Side-chain changes in a nanobody modelled against a putative pterin-4-alpha-carbinolamine dehydratase

The target, a putative pterin-4-alpha-carbinolamine dehydratase, has the sequence: MAVPELTDAERGALLAAHPQWSLAREGRAIERKFAFADFSEAWGFMNRVALLAEAHDHHPEWFNVYNRVEITLTTHDANPEQRGGLSARDAKMAAAIDALLG

The starting nanobody, numbered sequentially rather than by an antibody scheme, is: EVQLVESGGGLVQPGGSLRLSCAASGRTSSNTVIGWFRQAPGKGRELVASIALSAGSTYYPDSVEGRFTISRDNAKRMVYLQMNSLRAEDTAVYYCAAADLSDDGFKFKYWGQGTQVTVSS

All structures and binding outcomes described here are computed predictions, not measurements.

The first step introduces p.Phe108Leu into the nanobody's CDR3, where the phenylalanine rests against the target's Ala9 and Ala13. Predicted affinity falls, and the starting design is kept. The variant cannot be placed reliably on the target. Alanines offer only small methyl groups, and a broad ring may cover them better than a shorter, branched side chain.

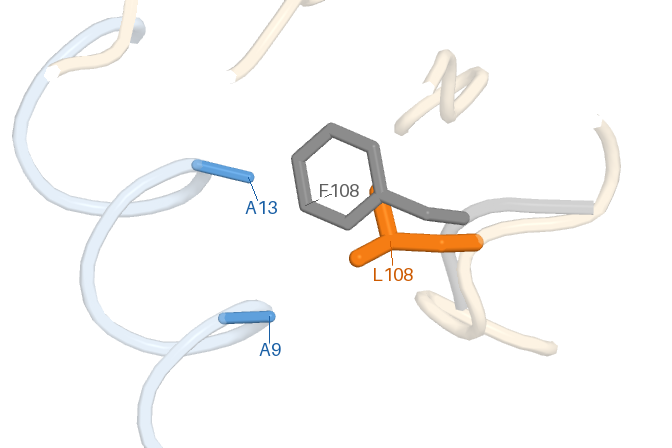
The p.Phe108Leu change beside target Ala9 and Ala13, with the old side chain gray, the new one orange and target residues blue. The close-ups each come from a single predicted structure, whose polar contacts are dashed; only those that persist from model to model count as bonds in the text.

The second step pairs p.Gly105Val with p.Phe106Tyr, both in CDR3. Gly105 only grazes the target's Leu6 and Glu10, while Phe106 lies against its Glu10, Leu14 and Ala91. Predicted affinity rises sharply, and the double variant becomes the best design so far. Val105 reaches the target's Ala88 and Lys92. Tyr106 meets target Ala13, Leu14, Ala17, His18 and Ala91 and forms a hydrogen bond to His18, although the binder's Leu101 leaves target Ala17. Added nonpolar surface and a new hydroxyl could both help, but their contributions cannot be separated. The following steps build on this pair.

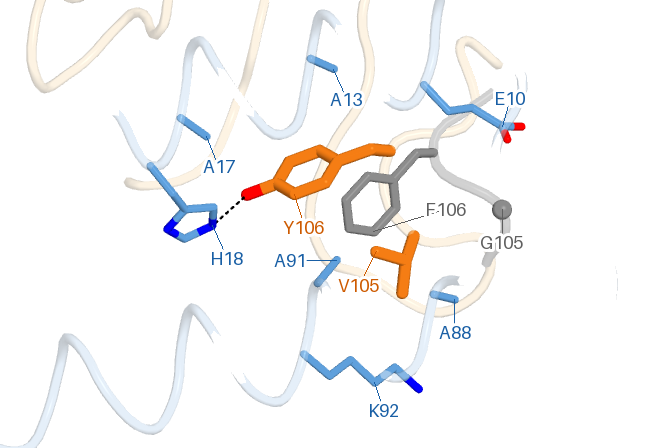
The p.Gly105Val and p.Phe106Tyr changes with target Glu10, Ala13, Ala17, His18, Ala88, Ala91 and Lys92.

In CDR2, p.Ala52Trp enlarges a residue that just brushes the target's Ala16 and Ala17. The variant underperforms the best design so far by a wide margin in silico and is discarded. Trp52 and the binder's Leu101 both contact target Ala17, but Val105 loses target Lys92. The bulky indole may shift the nanobody enough to disturb a fit elsewhere.

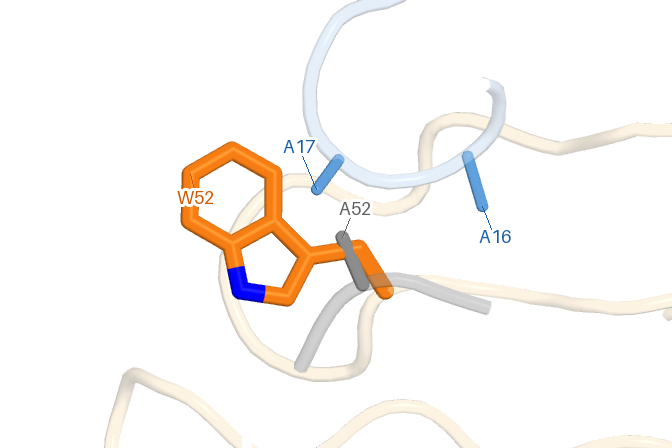
The p.Ala52Trp change near target Ala16 and Ala17.

Next come p.Ser57Thr and p.Phe108Val together. Ser57, in CDR2, forms a hydrogen bond to the backbone of target Ala16 and touches target Pro19, while Phe108 covers target Ala9 and Ala13. Predicted affinity drops steeply, so neither is retained. Thr57 preserves the serine's contacts, but Val108 hardly reaches Ala9. The binder's Leu47, Val105 and Tyr106 lose target Ala9, Lys92 and Leu14, respectively, while Asp104 gains target Lys92 and Val105 gains target Glu10. Loss of the ring is a plausible cause, though the threonine may share the cost.

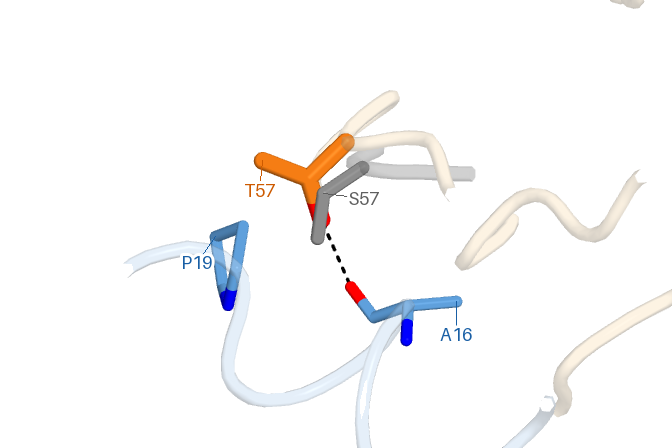
The p.Ser57Thr change with target Ala16 and Pro19.

With p.Val105Trp, an indole replaces the valine that sits against target Ala88 and Lys92. The result is a large fall in predicted affinity. Trp105 keeps only Ala88, and the neighbouring Tyr106 no longer rests on target His18, suggesting that the loop cannot accommodate this bulk without moving.

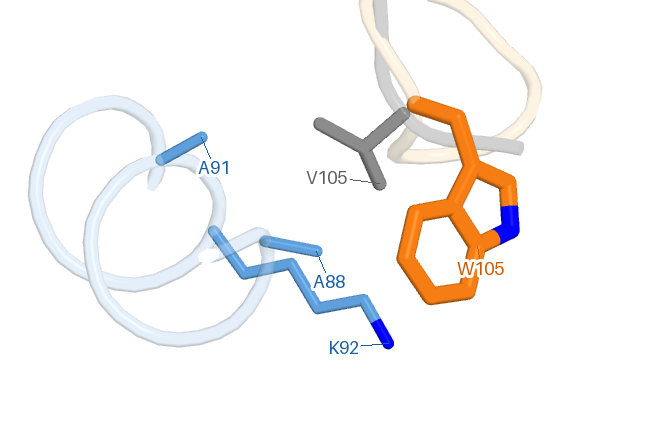
The p.Val105Trp change beside target Ala88, Ala91 and Lys92.

The sixth step, p.Tyr59Arg, concerns a CDR2 ring lying across the target's Gly12, Leu15 and Ala16. This variant fares much worse in silico than the best design so far, and no dependable binding arrangement emerges. Glycine leaves a flat stretch of helix that suits an aromatic face, and a flexible, charged arginine is probably a poor cover for it.

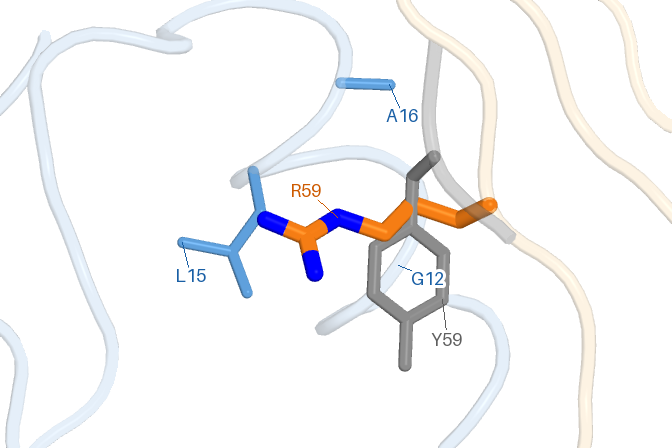
The p.Tyr59Arg change with target Gly12, Leu15 and Ala16.

Back in CDR3, p.Tyr106Lys replaces the residue that contacts target Ala13, Leu14, Ala17 and Ala91 and is hydrogen-bonded to target His18. Predicted affinity falls heavily. The variant's position on the target is uncertain, but lysine both removes the ring and brings a charge to a largely nonpolar patch, either of which could be costly.

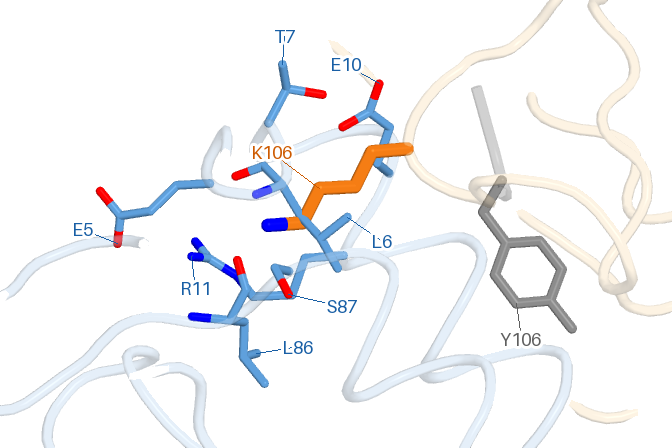
The p.Tyr106Lys variant laid onto the earlier design's pose, with nearby target residues including Leu6, Glu10, Arg11 and Leu86.

At the same position, p.Tyr106Leu puts an aliphatic side chain in place of the ring between the target's Leu14, His18 and Ala91. It too underperforms greatly in silico. Leu106 lies instead against target Leu6 and Glu10, and Val105 loses both target Ala88 and Lys92. Hydrophobicity alone seems insufficient, and the ring's shape and reach may hold this part of CDR3 in place.

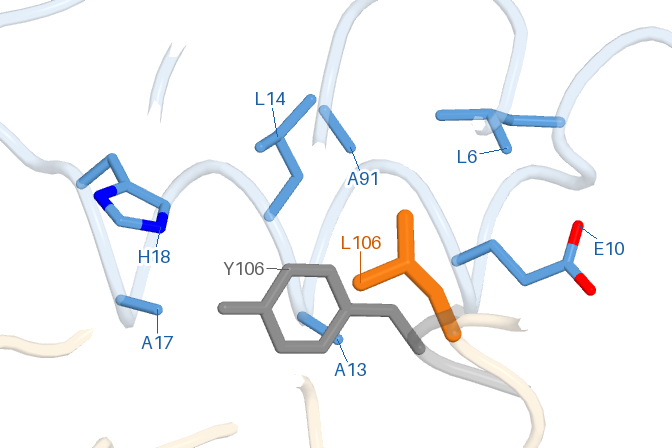
The p.Tyr106Leu change with target Leu6, Glu10, Ala13, Leu14, Ala17, His18 and Ala91.

The ninth step repeats p.Phe108Leu, now alongside Val105 and Tyr106, again taking the ring away from target Ala9 and Ala13. Predicted affinity falls a long way. As before, the complex has no trustworthy model, so the changes at 105 and 106 apparently cannot compensate for this phenylalanine.

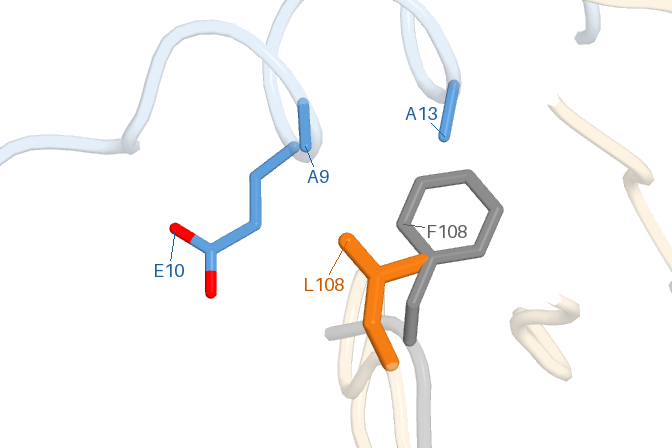
The p.Phe108Leu change near target Ala9, Glu10 and Ala13.

The next step combines p.Ser50Arg in CDR2 with p.Leu101Phe in CDR3. Ser50 is hydrogen-bonded to the backbone of target Gly12, and Leu101, in the model used for this comparison, touches target Lys92 and Ala95. The pair substantially underperforms the best design so far in silico. Neither new residue can be located with confidence. Arginine may be too long for a site so near the target's backbone, but this step cannot apportion the loss.

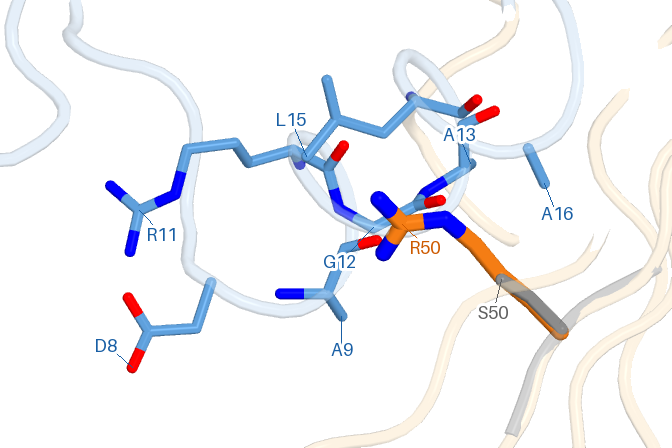
The p.Ser50Arg change, with the variant laid onto the earlier design's pose, near target Asp8, Arg11, Gly12 and Ala16.

Two conservative changes follow, p.Val105Ile and p.Phe108Tyr, at residues that respectively contact target Ala88 and Lys92, and target Ala9 and Ala13. Predicted affinity is much lower. Ile105 retains Lys92 but not Ala88, while Tyr108 keeps the phenylalanine's partners. These small differences do not explain so large a fall, and neither change is isolated.

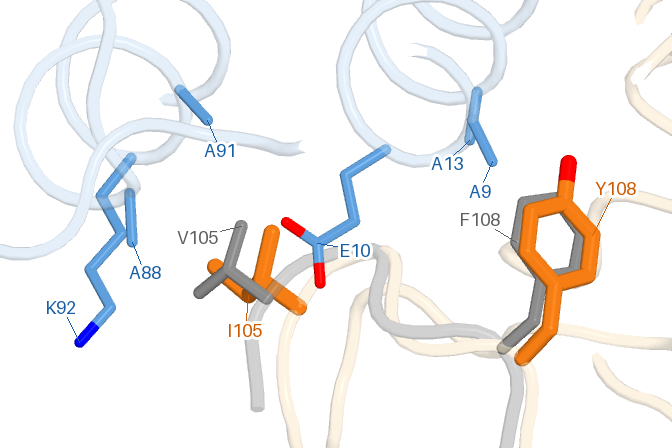
The p.Val105Ile and p.Phe108Tyr changes with target Ala9, Glu10, Ala13, Ala88, Ala91 and Lys92.

The twelfth step, p.Val105Asp, places a carboxylate where valine meets target Ala88 and Lys92. Predicted affinity falls, though less drastically than with tryptophan. Despite the nearby lysine, Asp105 forms no salt bridge or other lasting contact. Tyr106 moves toward target Glu10 and away from target Ala17 and His18. The valine therefore seems to supply a nonpolar fit that an opposite charge cannot replace.

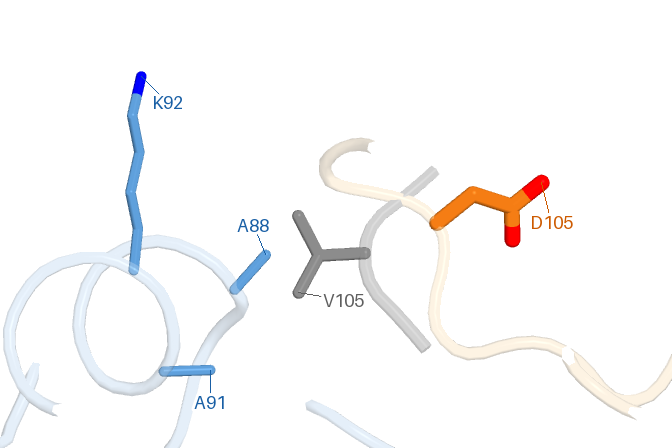
The p.Val105Asp change beside target Ala88, Ala91 and Lys92.

Returning to CDR2, p.Ser50Tyr exchanges the small hydroxyl residue bonded to the backbone of target Gly12 for a large one. In silico, the variant underperforms badly, and it finds no convincing orientation. Tyrosine carries its hydroxyl much farther from the main chain, so it probably crowds the helix instead of reproducing the bond.

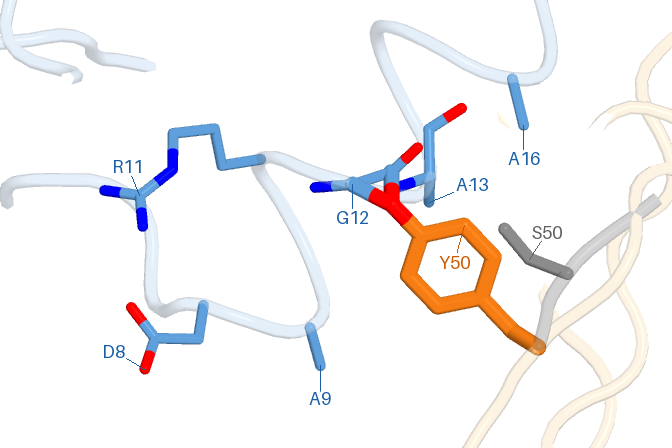
The p.Ser50Tyr change with target Asp8, Ala9, Arg11, Gly12, Ala13 and Ala16.

The fourteenth step makes p.Ser57Asp and p.Tyr59Ala. The serine engages the backbone of target Ala16 and the ring of target Pro19, and the tyrosine covers target Gly12, Leu15 and Ala16. A steep fall in predicted affinity follows, with no reliable model of the complex. Aspartate normally cannot donate a hydrogen bond to a backbone carbonyl, and alanine gives up most of the tyrosine's surface, so either could be responsible.

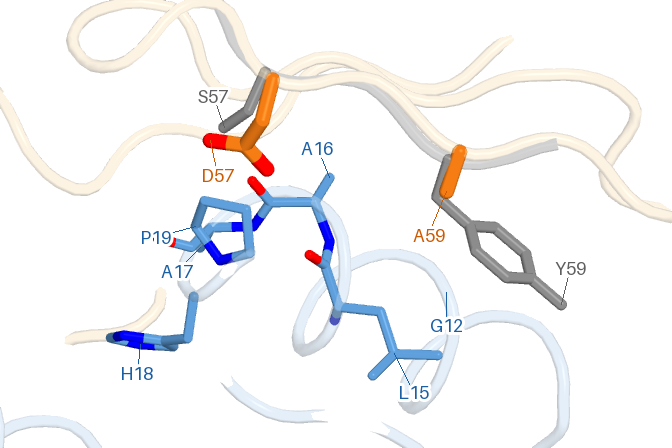
The p.Ser57Asp and p.Tyr59Ala variant laid onto the earlier design's pose, with target Gly12, Leu15, Ala16 and Pro19.

On its own, p.Ser57Ala removes just the hydroxyl from the residue that meets target Ala16 and Pro19. Predicted affinity drops markedly. Ala57 still touches Pro19, but the backbone hydrogen bond is gone, and target Lys92 passes from the binder's Val105 to its Asp104. So large a response to so small a deletion suggests that this bond helps anchor CDR2.

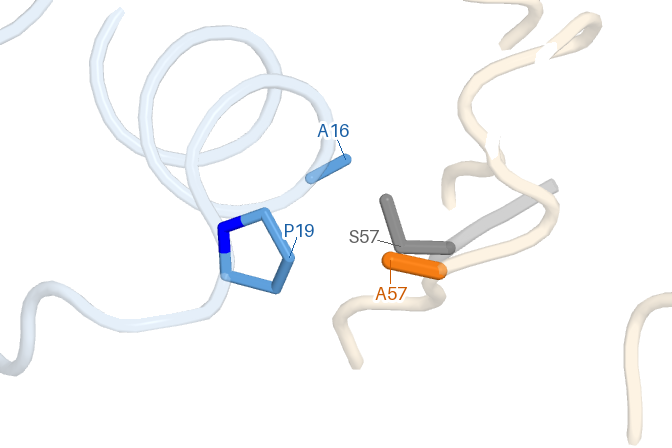
The p.Ser57Ala change with target Ala16 and Pro19.

The sixteenth step applies p.Ser50Arg alone, again replacing the hydrogen-bond partner of target Gly12. The variant falls far short of the best design so far in silico, and its placement remains unresolved. Arginine is thus enough to cause a large loss without p.Leu101Phe. Together with the tyrosine result, this points to a lack of room at position 50.

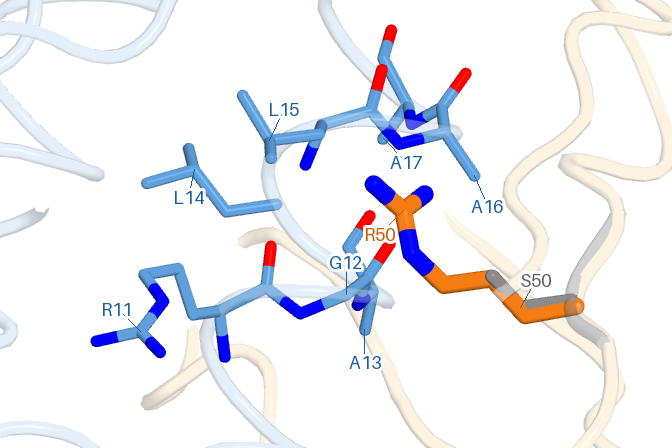
The p.Ser50Arg variant laid onto the earlier design's pose, with target residues from Arg11 to Ala17.

With p.Val105Leu, the side chain against target Ala88 and Lys92 grows by a single carbon. Predicted affinity falls considerably. Leu105 holds Ala88 but loses Lys92. Every larger nonpolar residue tried here keeps only part of the valine's footprint, which hints at a strict shape preference, although that alone hardly accounts for the size of the fall.

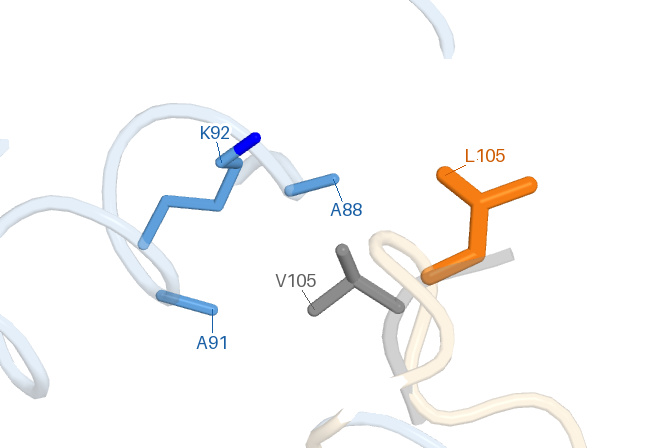
The p.Val105Leu change beside target Ala88, Ala91 and Lys92.

The change p.Ala52Val adds branching to the CDR2 residue that skims target Ala16 and Ala17. It underperforms severely in silico, and no well-defined complex is obtained. Since both valine and tryptophan are unfavourable, the alanine's light contact probably reflects a tight space rather than a cavity waiting to be filled.

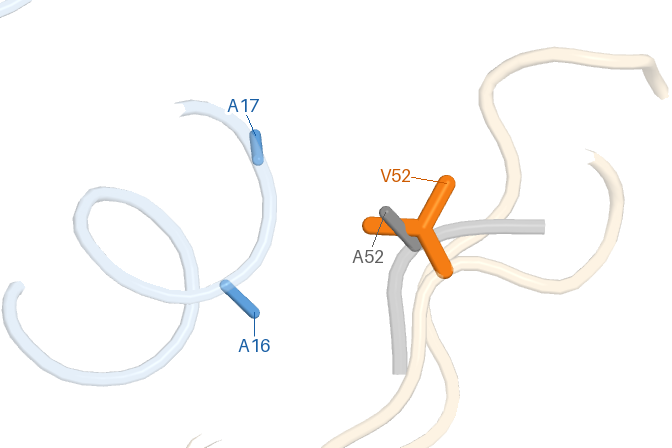
The p.Ala52Val change near target Ala16 and Ala17.

The nineteenth step, p.Asp100Glu, lengthens a CDR3 residue that has no persistent contact with the target. The variant outperforms the best design so far in silico and takes its place. Glu100 also stays clear of the target, but other contacts shift. Tyr59 gains target Leu23, Asp104 gains target Lys92, and Val105 trades that lysine for target Leu6. Tyr106 loses target Leu14 and its hydrogen bond to target His18, so that bond appears dispensable. An indirect effect on loop shape is possible, but the contacts do not establish why the prediction improves.

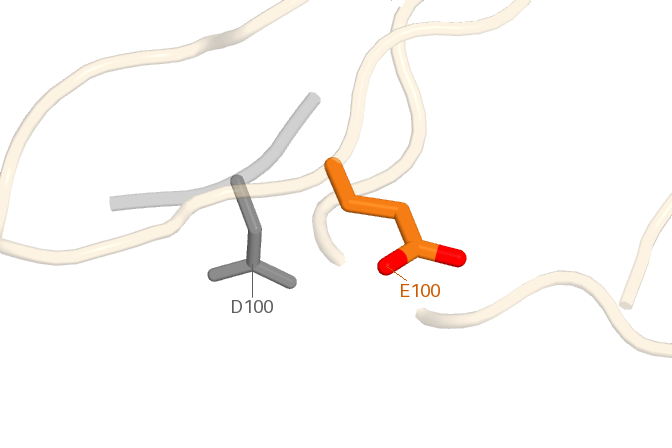
The p.Asp100Glu change, with no target residue close enough to be drawn.

The best design overall carries p.Asp100Glu, p.Gly105Val and p.Phe106Tyr. Its predicted affinity is far above that of the starting nanobody, and its interface is modelled with confidence, although whether it really binds is unknown.

Its sequence is: EVQLVESGGGLVQPGGSLRLSCAASGRTSSNTVIGWFRQAPGKGRELVASIALSAGSTYYPDSVEGRFTISRDNAKRMVYLQMNSLRAEDTAVYYCAAAELSDDVYKFKYWGQGTQVTVSS

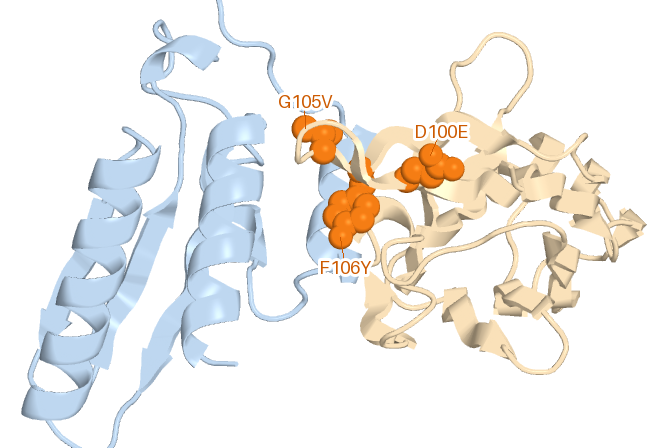
The whole final complex, with the target pale blue, the binder pale orange and the side chains that differ from the start as orange spheres.

The predictions favor a binder that lies closely along the target's alanine-rich helix from Ala9 to Ala17 and covers it with aromatic rings. Tyr59 spans target Gly12, Leu15 and Ala16 and reaches Leu23, Tyr106 covers target Ala13 and Ala17, and Phe108 covers target Ala9 and Ala13. Small hydroxyl residues suit positions 50 and 57, where serines bond to the backbone of target Gly12 and Ala16. Position 52 is best left as alanine, and position 105 favors a compact valine, which finally lies against target Leu6, Glu10 and Ala88. Away from the interface, glutamate is preferred to aspartate at position 100. The binder's Val33, Phe37 and Leu47 add nonpolar contacts, and its Lys107 forms a salt bridge with target Glu10, though none of these was varied.

The predictions disfavor replacing the rings at 59, 106 or 108 with the aliphatic or charged residues tried, adding bulk at 50, 52 or 105, placing a negative charge at 105, and removing the hydroxyl at 57. On this surface, they reward a close match of shape more than added size or charge.